The target is a putative O-methyltransferase from Gammaproteobacteria: MKLKELLEELETLGKENDASVEQKDRKYLNITRDTGEFLSVLIKAGAVRQVLEIGTSNGYSTLWIASALPEDGHVTTLEVSPFKISQAKSNFKRANLDHKITVVQMGAVDYLGQASRLYDLVFLDADRASYVQVADQIVSLIRPGGILVCDNAVSHAEELREFIDFVDSTGGFTTTTVPVGKGEFVACKKT

The starting design is a 63-residue minibinder: SARDVSRSDLRLAYRFYFFFGGRPVRKQRRYLVRRFGQEVYDALVEAFRRGLTADEFIRAVKA

Computed backbone of the complex, before any changes:
Amino acid sequence: MKLKELLEELETLGKENDASVEQKDRKYLNITRDTGEFLSVLIKAGAVRQVLEIGTSNGYSTLWIASALPEDGHVTTLEVSPFKISQAKSNFKRANLDHKITVVQMGAVDYLGQASRLYDLVFLDADRASYVQVADQIVSLIRPGGILVCDNAVSHAEELREFIDFVDSTGGFTTTTVPVGKGEFVACKKT
Amino acid sequence: SARDVSRSDLRLAYRFYFFFGGRPVRKQRRYLVRRFGQEVYDALVEAFRRGLTADEFIRAVKA
Repeated sequence: MKLKELLEELETLGKENDASVEQKDRKYLNITRDTGEFLSVLIKAGAVRQVLEIGTSNGYSTLWIASALPEDGHVTTLEVSPFKISQAKSNFKRANLDHKITVVQMGAVDYLGQASRLYDLVFLDADRASYVQVADQIVSLIRPGGILVCDNAVSHAEELREFIDFVDSTGGFTTTTVPVGKGEFVACKKT
Repeated sequence: SARDVSRSDLRLAYRFYFFFGGRPVRKQRRYLVRRFGQEVYDALVEAFRRGLTADEFIRAVKA
């Protein structure tokens, strides 16, 4: 299946599902298309190879990331829901991108506590209330010159205030919030 | 009051102060004081100087 057709299918599915289900944990809550395009540009411009994504859902954002990576690039994506993992893996296979993606069934707190590698880009697209709790671990995993992107930075700004304040307080990042999609907080780690 | 700060917040404060290496610059210090309070910050300075663990720090604050 062509990637463009799959992405359009997932956009439609996400809108229909999230309008029909009442329980938040059953919603896909996918990023907007322009956020996907934004991530693609950042990945290509930054020569990004190793990505950590926190929050896979059905894999919509992961497909944007994996498709933008060079041939030797890889994305590790975290998801706790076996149901969503199954859907995401199916979508990765449908796009012929499964060889560039590792899905880890683990919460962010546990994964960050054992992760030792550095990433060129970290994308936060999960439970926003938890980010401040692991903020020190998140910033530690970003390679010098690497990028942090945090979704929903305009639509959920108050929820993210403490986390963004922490990142700013380190003095180790050049930061901005970009008015793309629902707002993207972008932080580039100084060298 | 520092005794009124939750144990989870005290543990977070300890992790952030030690992440800053016990030598936070002005912006980092202001963040810690705003988030956790001056009494917690003063206790963190003492905890770092004494080499306390997170559990020892929390016990000292709650005592």

The site spans two helical stretches of the target, V132 to S140 and R161 to T170, where hydrophobic V139 and F166 lie among polar and acidic residues. From the binder's first helix, L12 rests against target Q133, R15 forms a salt bridge with target D136, and F16, F19 and F20 gather around target F166. From its second helix, K27, Q28 and Y31 meet the target between D165 and T170, while R35 pairs with target E162.

All structures and binding outcomes here are computed predictions, not measurements. Each mutant is made from the best design so far, called the incumbent, and is compared with it.

## Mutant 1: Q28L

What happens when Q28L puts a leucine in the binder's second helix?

Predicted binding is reduced, and the starting design remains the incumbent. Q28 forms a hydrogen bond with the backbone of target T170. Leucine is similar in size but has no polar group to make that bond, which may be why the mutant has no reliably modelled position on the target.

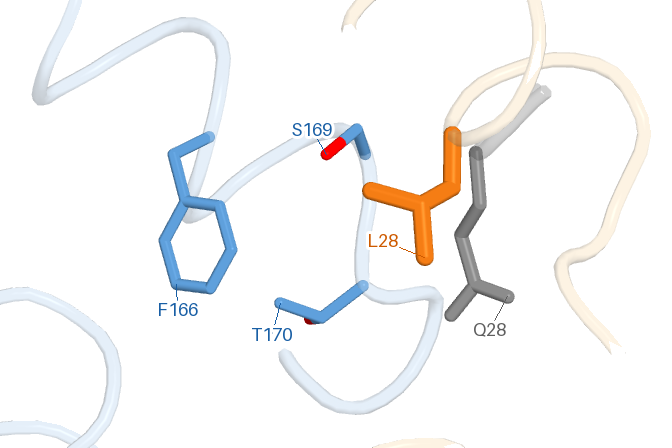
Q28L is shown near target F166, S169 and T170, with the old side chain in gray, the new one in orange and target residues in blue. In every panel, a dashed line is a polar contact in that particular model; some don't hold up in repeat predictions, and the text doesn't count them.

## Mutant 2: R35K

R35K exchanges one positive side chain for another in the second helix. Does the choice matter?

Predicted binding is greatly improved, and this mutant becomes the incumbent. Like arginine, lysine lies against target E162 and forms a salt bridge with it. Nearby, binder Y31 gains a hydrogen bond to the backbone of E162. The slimmer lysine may let the helix settle more comfortably, though such similar contacts do not fully explain so large a gain.

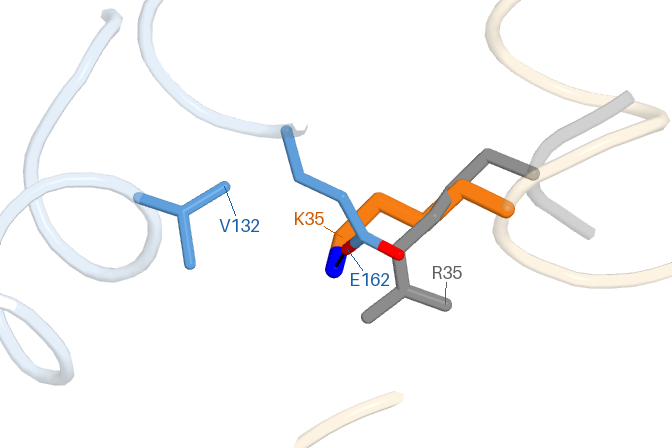
R35K is shown beside target V132 and E162.

## Mutant 3: F16I, F19R, Y31R

How does the binder fare with F16I and F19R in the first helix and Y31R in the second?

Together they are expected to hurt badly, and none is kept. In the incumbent, all three rings touch target F166, with F16 also reaching V132, A135 and D136, and F19 reaching D136 and V139. The mutant cannot be placed with confidence. Trading rings for a smaller side chain and two charges probably disrupts the hydrophobic cluster, but the individual effects cannot be separated here.

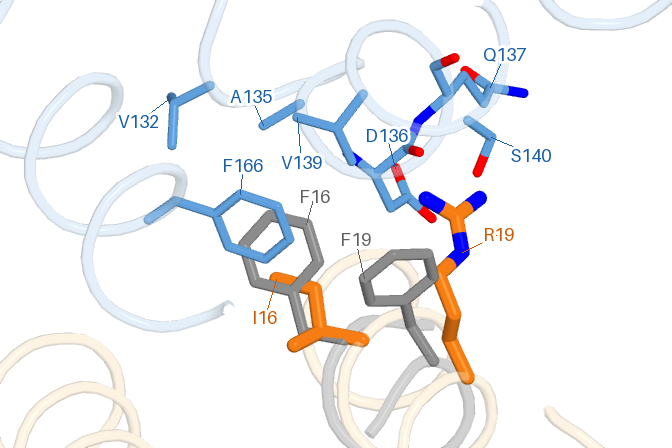
F19R and F16I are laid onto the incumbent's pose near target V132, D136, V139 and F166.

## Mutant 4: Q28L

With K35 now in the binder's second helix, what does Q28L do?

It sharply reduces predicted binding and is again discarded. In this incumbent, Q28 touches target S169 and hydrogen-bonds to its backbone, while leucine again yields no dependable complex. Although the bonding partner has shifted, both results suggest that a polar tip is useful against this stretch of target backbone.

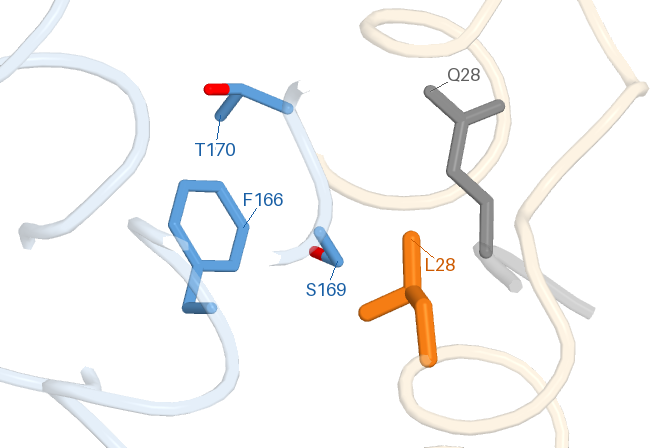
Q28L appears with target F166, S169 and T170.

## Mutant 5: F16P

What follows from placing proline in the first helix through F16P?

Predicted binding is much reduced, so F16 stays. Its ring fits against target V132, A135, D136 and F166, and with proline no convincing arrangement emerges. Proline covers less surface and lacks the backbone NH that a helix uses for hydrogen bonding, so both lost packing and distortion are plausible causes.

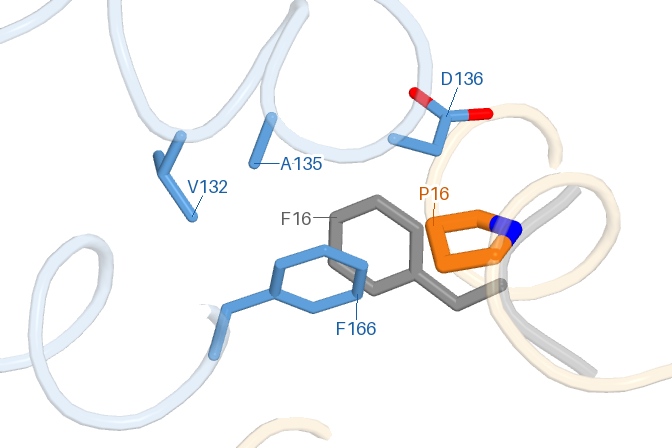
F16P is overlaid on the incumbent's pose beside target V132, A135, D136 and F166.

## Mutant 6: K27M

K27M removes a charge from the second helix while retaining a long side chain. What is the effect?

The substitution is expected to hurt considerably and is dropped. K27 leans on target S169 without any salt bridge, yet the methionine mutant's placement is uncertain. That modest contact does not explain the size of the loss.

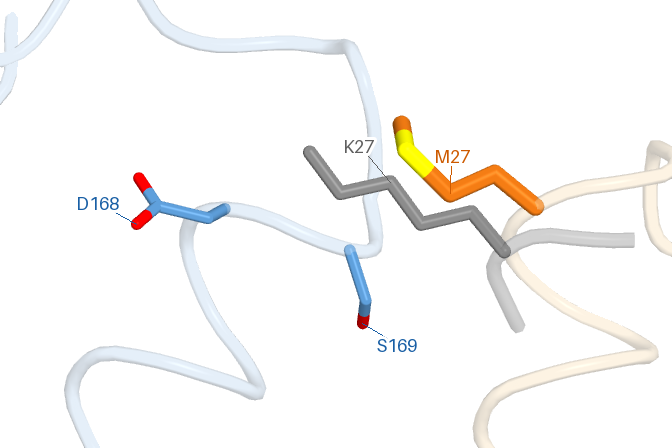
K27M is shown next to target D168 and S169.

## Mutant 7: R15E, F20Q, K27R

What if R15E and F20Q in the first helix accompany K27R in the second?

Predicted binding falls steeply, and the incumbent stands. Binder R15 pairs with target D136 and hydrogen-bonds to Q137 and the backbone of Q133. Binder F20 touches target F166, and K27 touches S169. No trustworthy complex is obtained for the mutant. Glutamate could repel D136, and glutamine is a poorer partner for a hydrophobic ring, but no single substitution can be blamed.

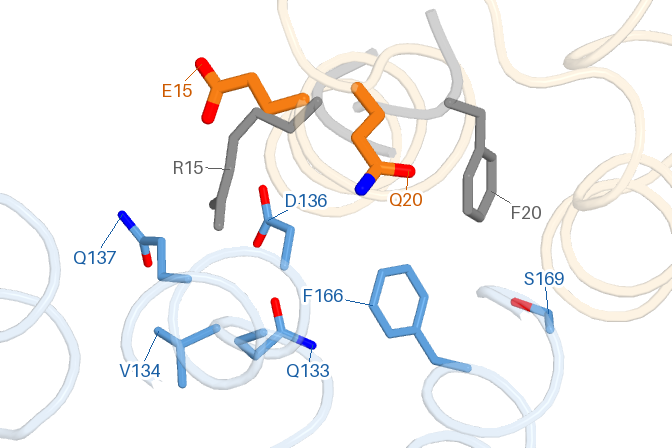
R15E and F20Q are superimposed on the incumbent's pose with target Q133, D136, Q137 and F166.

## Mutant 8: F16I

How does the first helix's F16I behave on its own?

It greatly reduces predicted binding and is not kept. Isoleucine is still hydrophobic, but the contacts with target V132, A135, D136 and F166 are no longer modelled reliably. Its short, branched shape probably cannot fill the space of a flat ring. This substitution alone could therefore account for the loss in mutant 3, though the others there may also hurt.

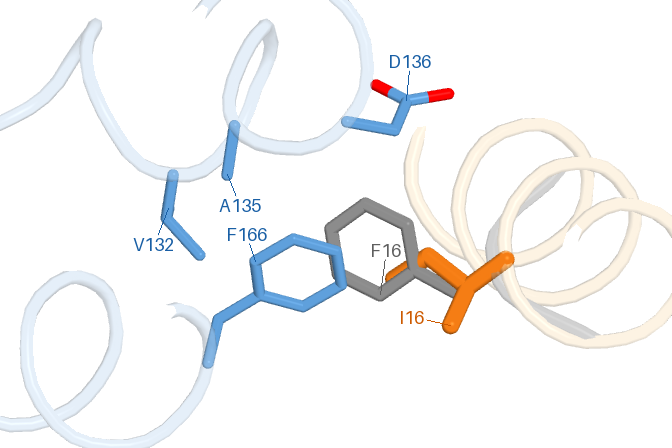
F16I is laid onto the incumbent's pose among target V132, A135, D136 and F166.

## Mutant 9: Y31W

Y31W enlarges an aromatic side chain in the second helix. How does the prediction respond?

Predicted binding is strongly reduced, leaving the incumbent in place. Y31 lies against target D165, F166 and S169 and hydrogen-bonds to the backbone of E162, whereas the tryptophan mutant finds no clear position. Either the added bulk or the missing hydroxyl could be responsible, and this result cannot distinguish them.

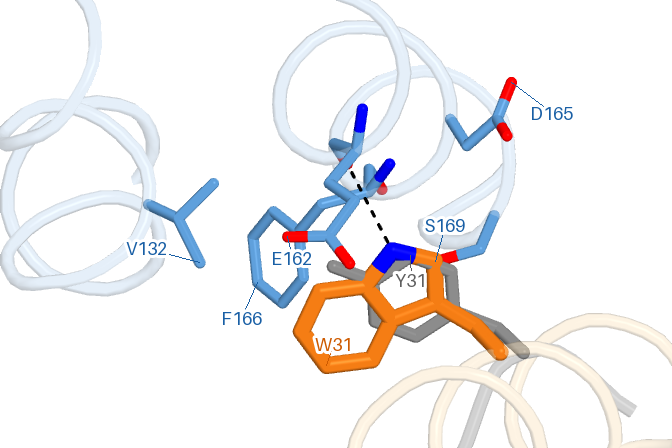
Y31W is shown with target E162, D165, F166 and S169.

## Mutant 10: Q28H

What does Q28H, an exchange between polar residues in the second helix, bring?

It is expected to hurt substantially, so Q28 is retained. Glutamine's bond to the backbone of target S169 has no dependable counterpart in the mutant, whose placement is doubtful. Histidine can donate hydrogen bonds, but its rigid ring may not present a donor at the same distance and angle. Polarity alone seems insufficient here.

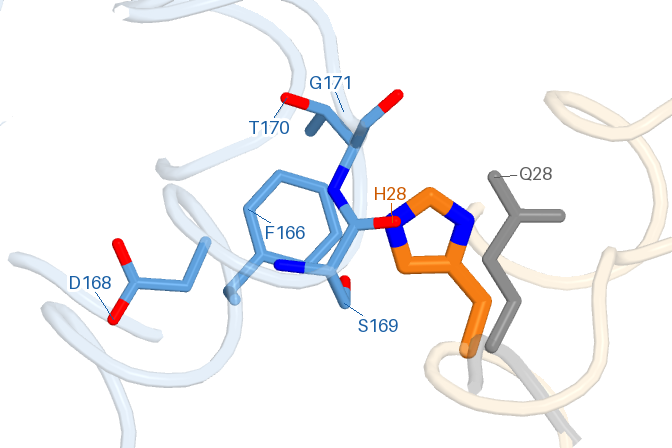
Q28H is overlaid on the incumbent's pose near target D168, S169 and T170.

## Mutant 11: R15N, F16A, F19M

What comes of combining R15N, F16A and F19M along the first helix?

A large reduction in predicted binding follows, and all three are set aside. The original side chains span target Q133, D136, V139 and F166, while the mutant has no well-defined interface. Asparagine cannot make the salt bridge, alanine leaves little to pack, and methionine replaces a rigid ring with a flexible chain. Any of these could contribute.

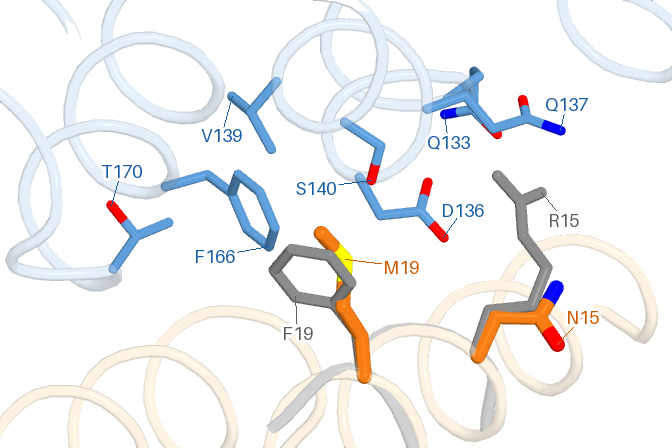
F19M and R15N are placed on the incumbent's pose beside target Q133, D136, V139 and F166.

## Mutant 12: R15I

What happens when R15I is the only substitution in the first helix?

Predicted binding is heavily reduced, so R15 stays. Isoleucine's side chain can supply neither the salt bridge to target D136 nor the hydrogen bonds to Q133 and Q137, and the resulting complex is uncertain. This polar edge of the site appears to suit a long, positive hydrogen-bond donor.

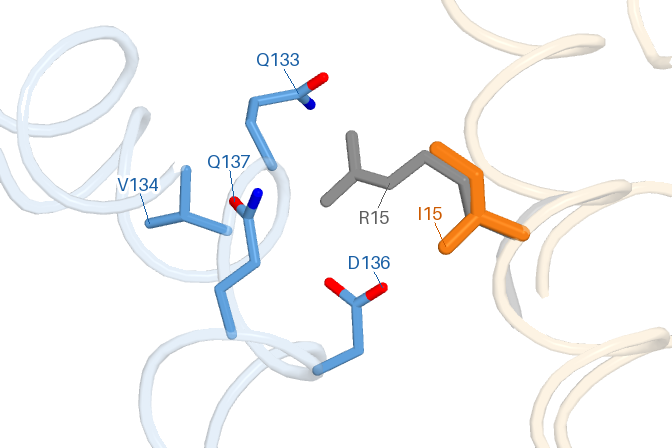
R15I is superimposed on the incumbent's pose near target Q133, V134, D136 and Q137.

## Mutant 13: Y31F

Y31F removes a hydroxyl from the second helix. What does that do?

Predicted binding is improved, and the new incumbent carries Y31F alongside R35K. F31 still rests on target D165 and F166, but loses the hydrogen bond to E162 and, in this model, the contact with S169. Meanwhile, binder K35 gains contact with target V132.

The hydroxyl thus appears dispensable, and removing it may allow closer hydrophobic packing. This suggests that tryptophan's difficulty was its size or shape, and it casts doubt on the Y31 hydrogen bond as the reason for the gain from R35K.

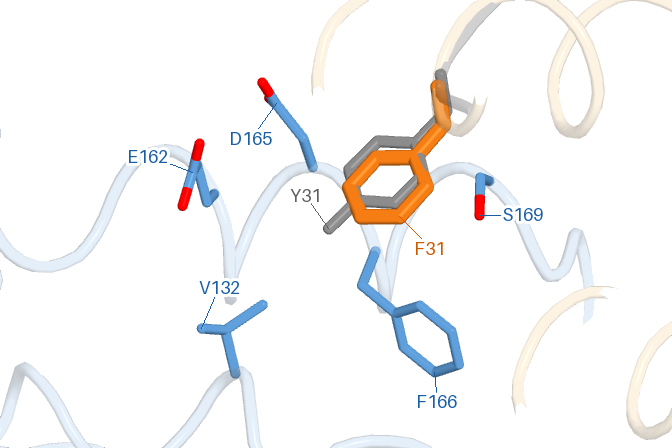
Y31F appears beside target V132, E162, D165, F166 and S169.

## Mutant 14: F20T

How does F20T, which puts a small polar residue in the first helix, compare?

It is expected to hurt severely and is not carried forward. F20 leans against target F166, and with threonine the binder has no secure placement. Threonine is probably too short to reach that ring, and its branching close to the backbone is also less favorable in a helix.

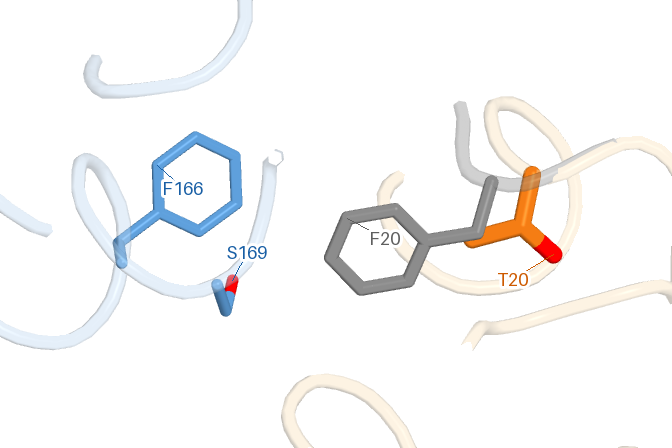
F20T is laid onto the incumbent's pose next to target F166 and S169.

## Mutant 15: R15K, F16I, K27R

R15K and F16I in the first helix, with K27R in the second, leave the charges as they are. What is the outcome?

Predicted binding is greatly reduced, and the incumbent holds. Its R15 bridges to target D136, F16 meets V132, D136 and F166, and K27 touches D168 and S169. None of these contacts can be assigned confidently in the mutant. F16I was damaging alone in an earlier incumbent and may suffice again, so little can be concluded about the lysine and arginine exchanges.

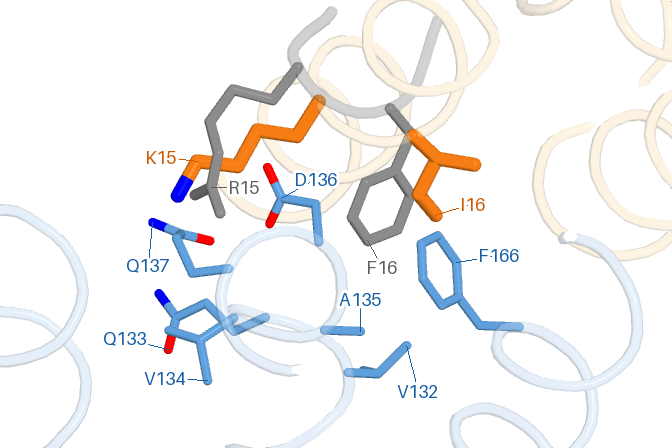
R15K and F16I are shown with target V132, Q133, D136, Q137 and F166.

## Mutant 16: F18K, R23K, V45A

What is the joint effect of F18K in the first helix, R23K in a loop and V45A in the third helix?

The combination is expected to help, and all three enter the incumbent. None of these positions touches the target consistently, before or after. Elsewhere, binder R15 loses its hydrogen bond to target Q137, so the contacts do not explain the gain. An effect on the binder's own fold or surface is possible, but no one substitution can be credited.

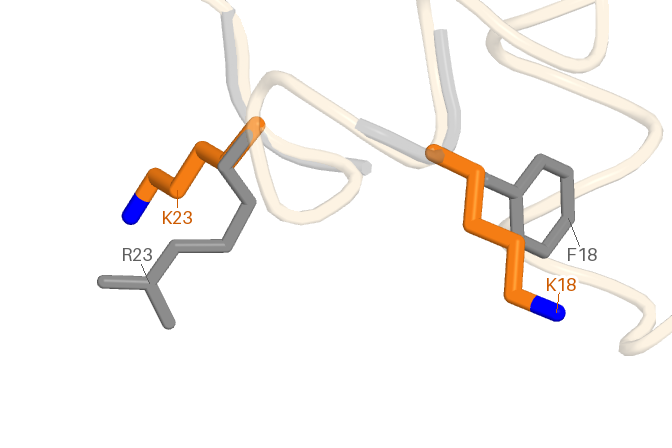
F18K and R23K are shown with no target residue close enough to draw.

## Mutant 17: F16M, F20Y, F31M

Where do F16M and F20Y in the first helix, plus F31M in the second, leave the design?

Its predicted binding is far lower, and the substitutions are rejected. All three phenylalanines contact target F166 in the incumbent, whereas the mutant gives no credible bound arrangement. The methionines may lack the flat surfaces needed, and tyrosine's hydroxyl may be awkward to accommodate, though these effects are not isolated.

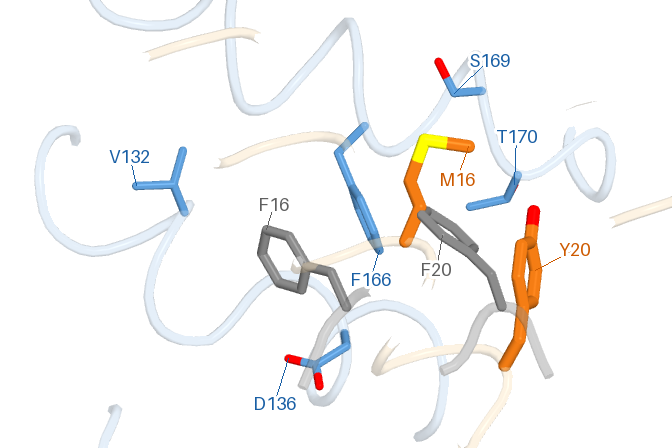
F16M and F20Y appear near target V132, D136, F166, S169 and T170.

## Mutant 18: E39A

Does E39A, which removes a negative charge from the third helix, make a difference?

Predicted binding is essentially unchanged, and the incumbent is kept. Neither glutamate nor alanine makes lasting contact with the target, which is consistent with a position that has little influence on the interface.

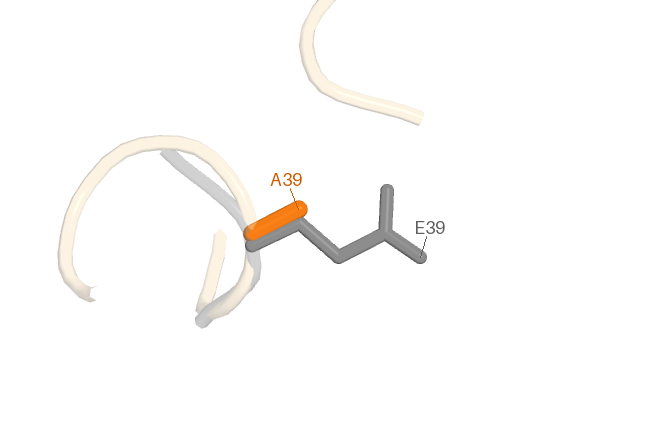
E39A is shown without target residues, as none lies near enough.

## What the predictions favor

The best design is mutant 16, carrying F18K, R23K, Y31F, R35K and V45A: SARDVSRSDLRLAYRFYKFFGGKPVRKQRRFLVRKFGQEVYDALAEAFRRGLTADEFIRAVKA

Its interface is modelled with confidence, and its predicted binding is greatly improved over the start.

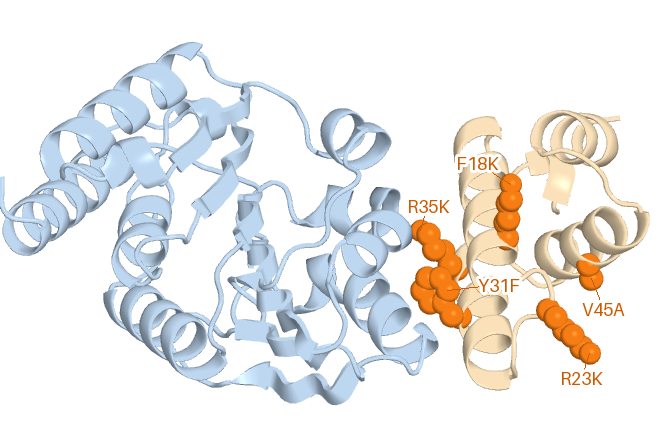
The whole final complex shows the target in pale blue and the binder in pale orange, with side chains that differ from the start as orange spheres.

The predictions favor a cluster of phenylalanines at binder positions 16, 19, 20 and 31 around target F166. Single substitutions support phenylalanine over isoleucine or proline at 16, over threonine at 20, and over tyrosine or tryptophan at 31. The case for F19 rests on its contacts and on combined substitutions.

Around this cluster, they favor arginine at 15 for target D136 and the Q133 backbone, glutamine at 28 for the S169 backbone, and lysine at 35 for E162 and V132. Lysine is also preferred to methionine at 27, although it is not among the final contacts. Binder L12 touches target Q133, and binder R34 sits near the like-charged target R161, but neither position is tested.

On these predictions, a binder should avoid shrinking the central rings, enlarging the ring at 31, putting proline in the contacting part of the first helix, or replacing the polar side chains at 15 and 28 with hydrophobic ones. The favored surface is a closely fitted aromatic patch, flanked by positive side chains that meet target D136 and E162.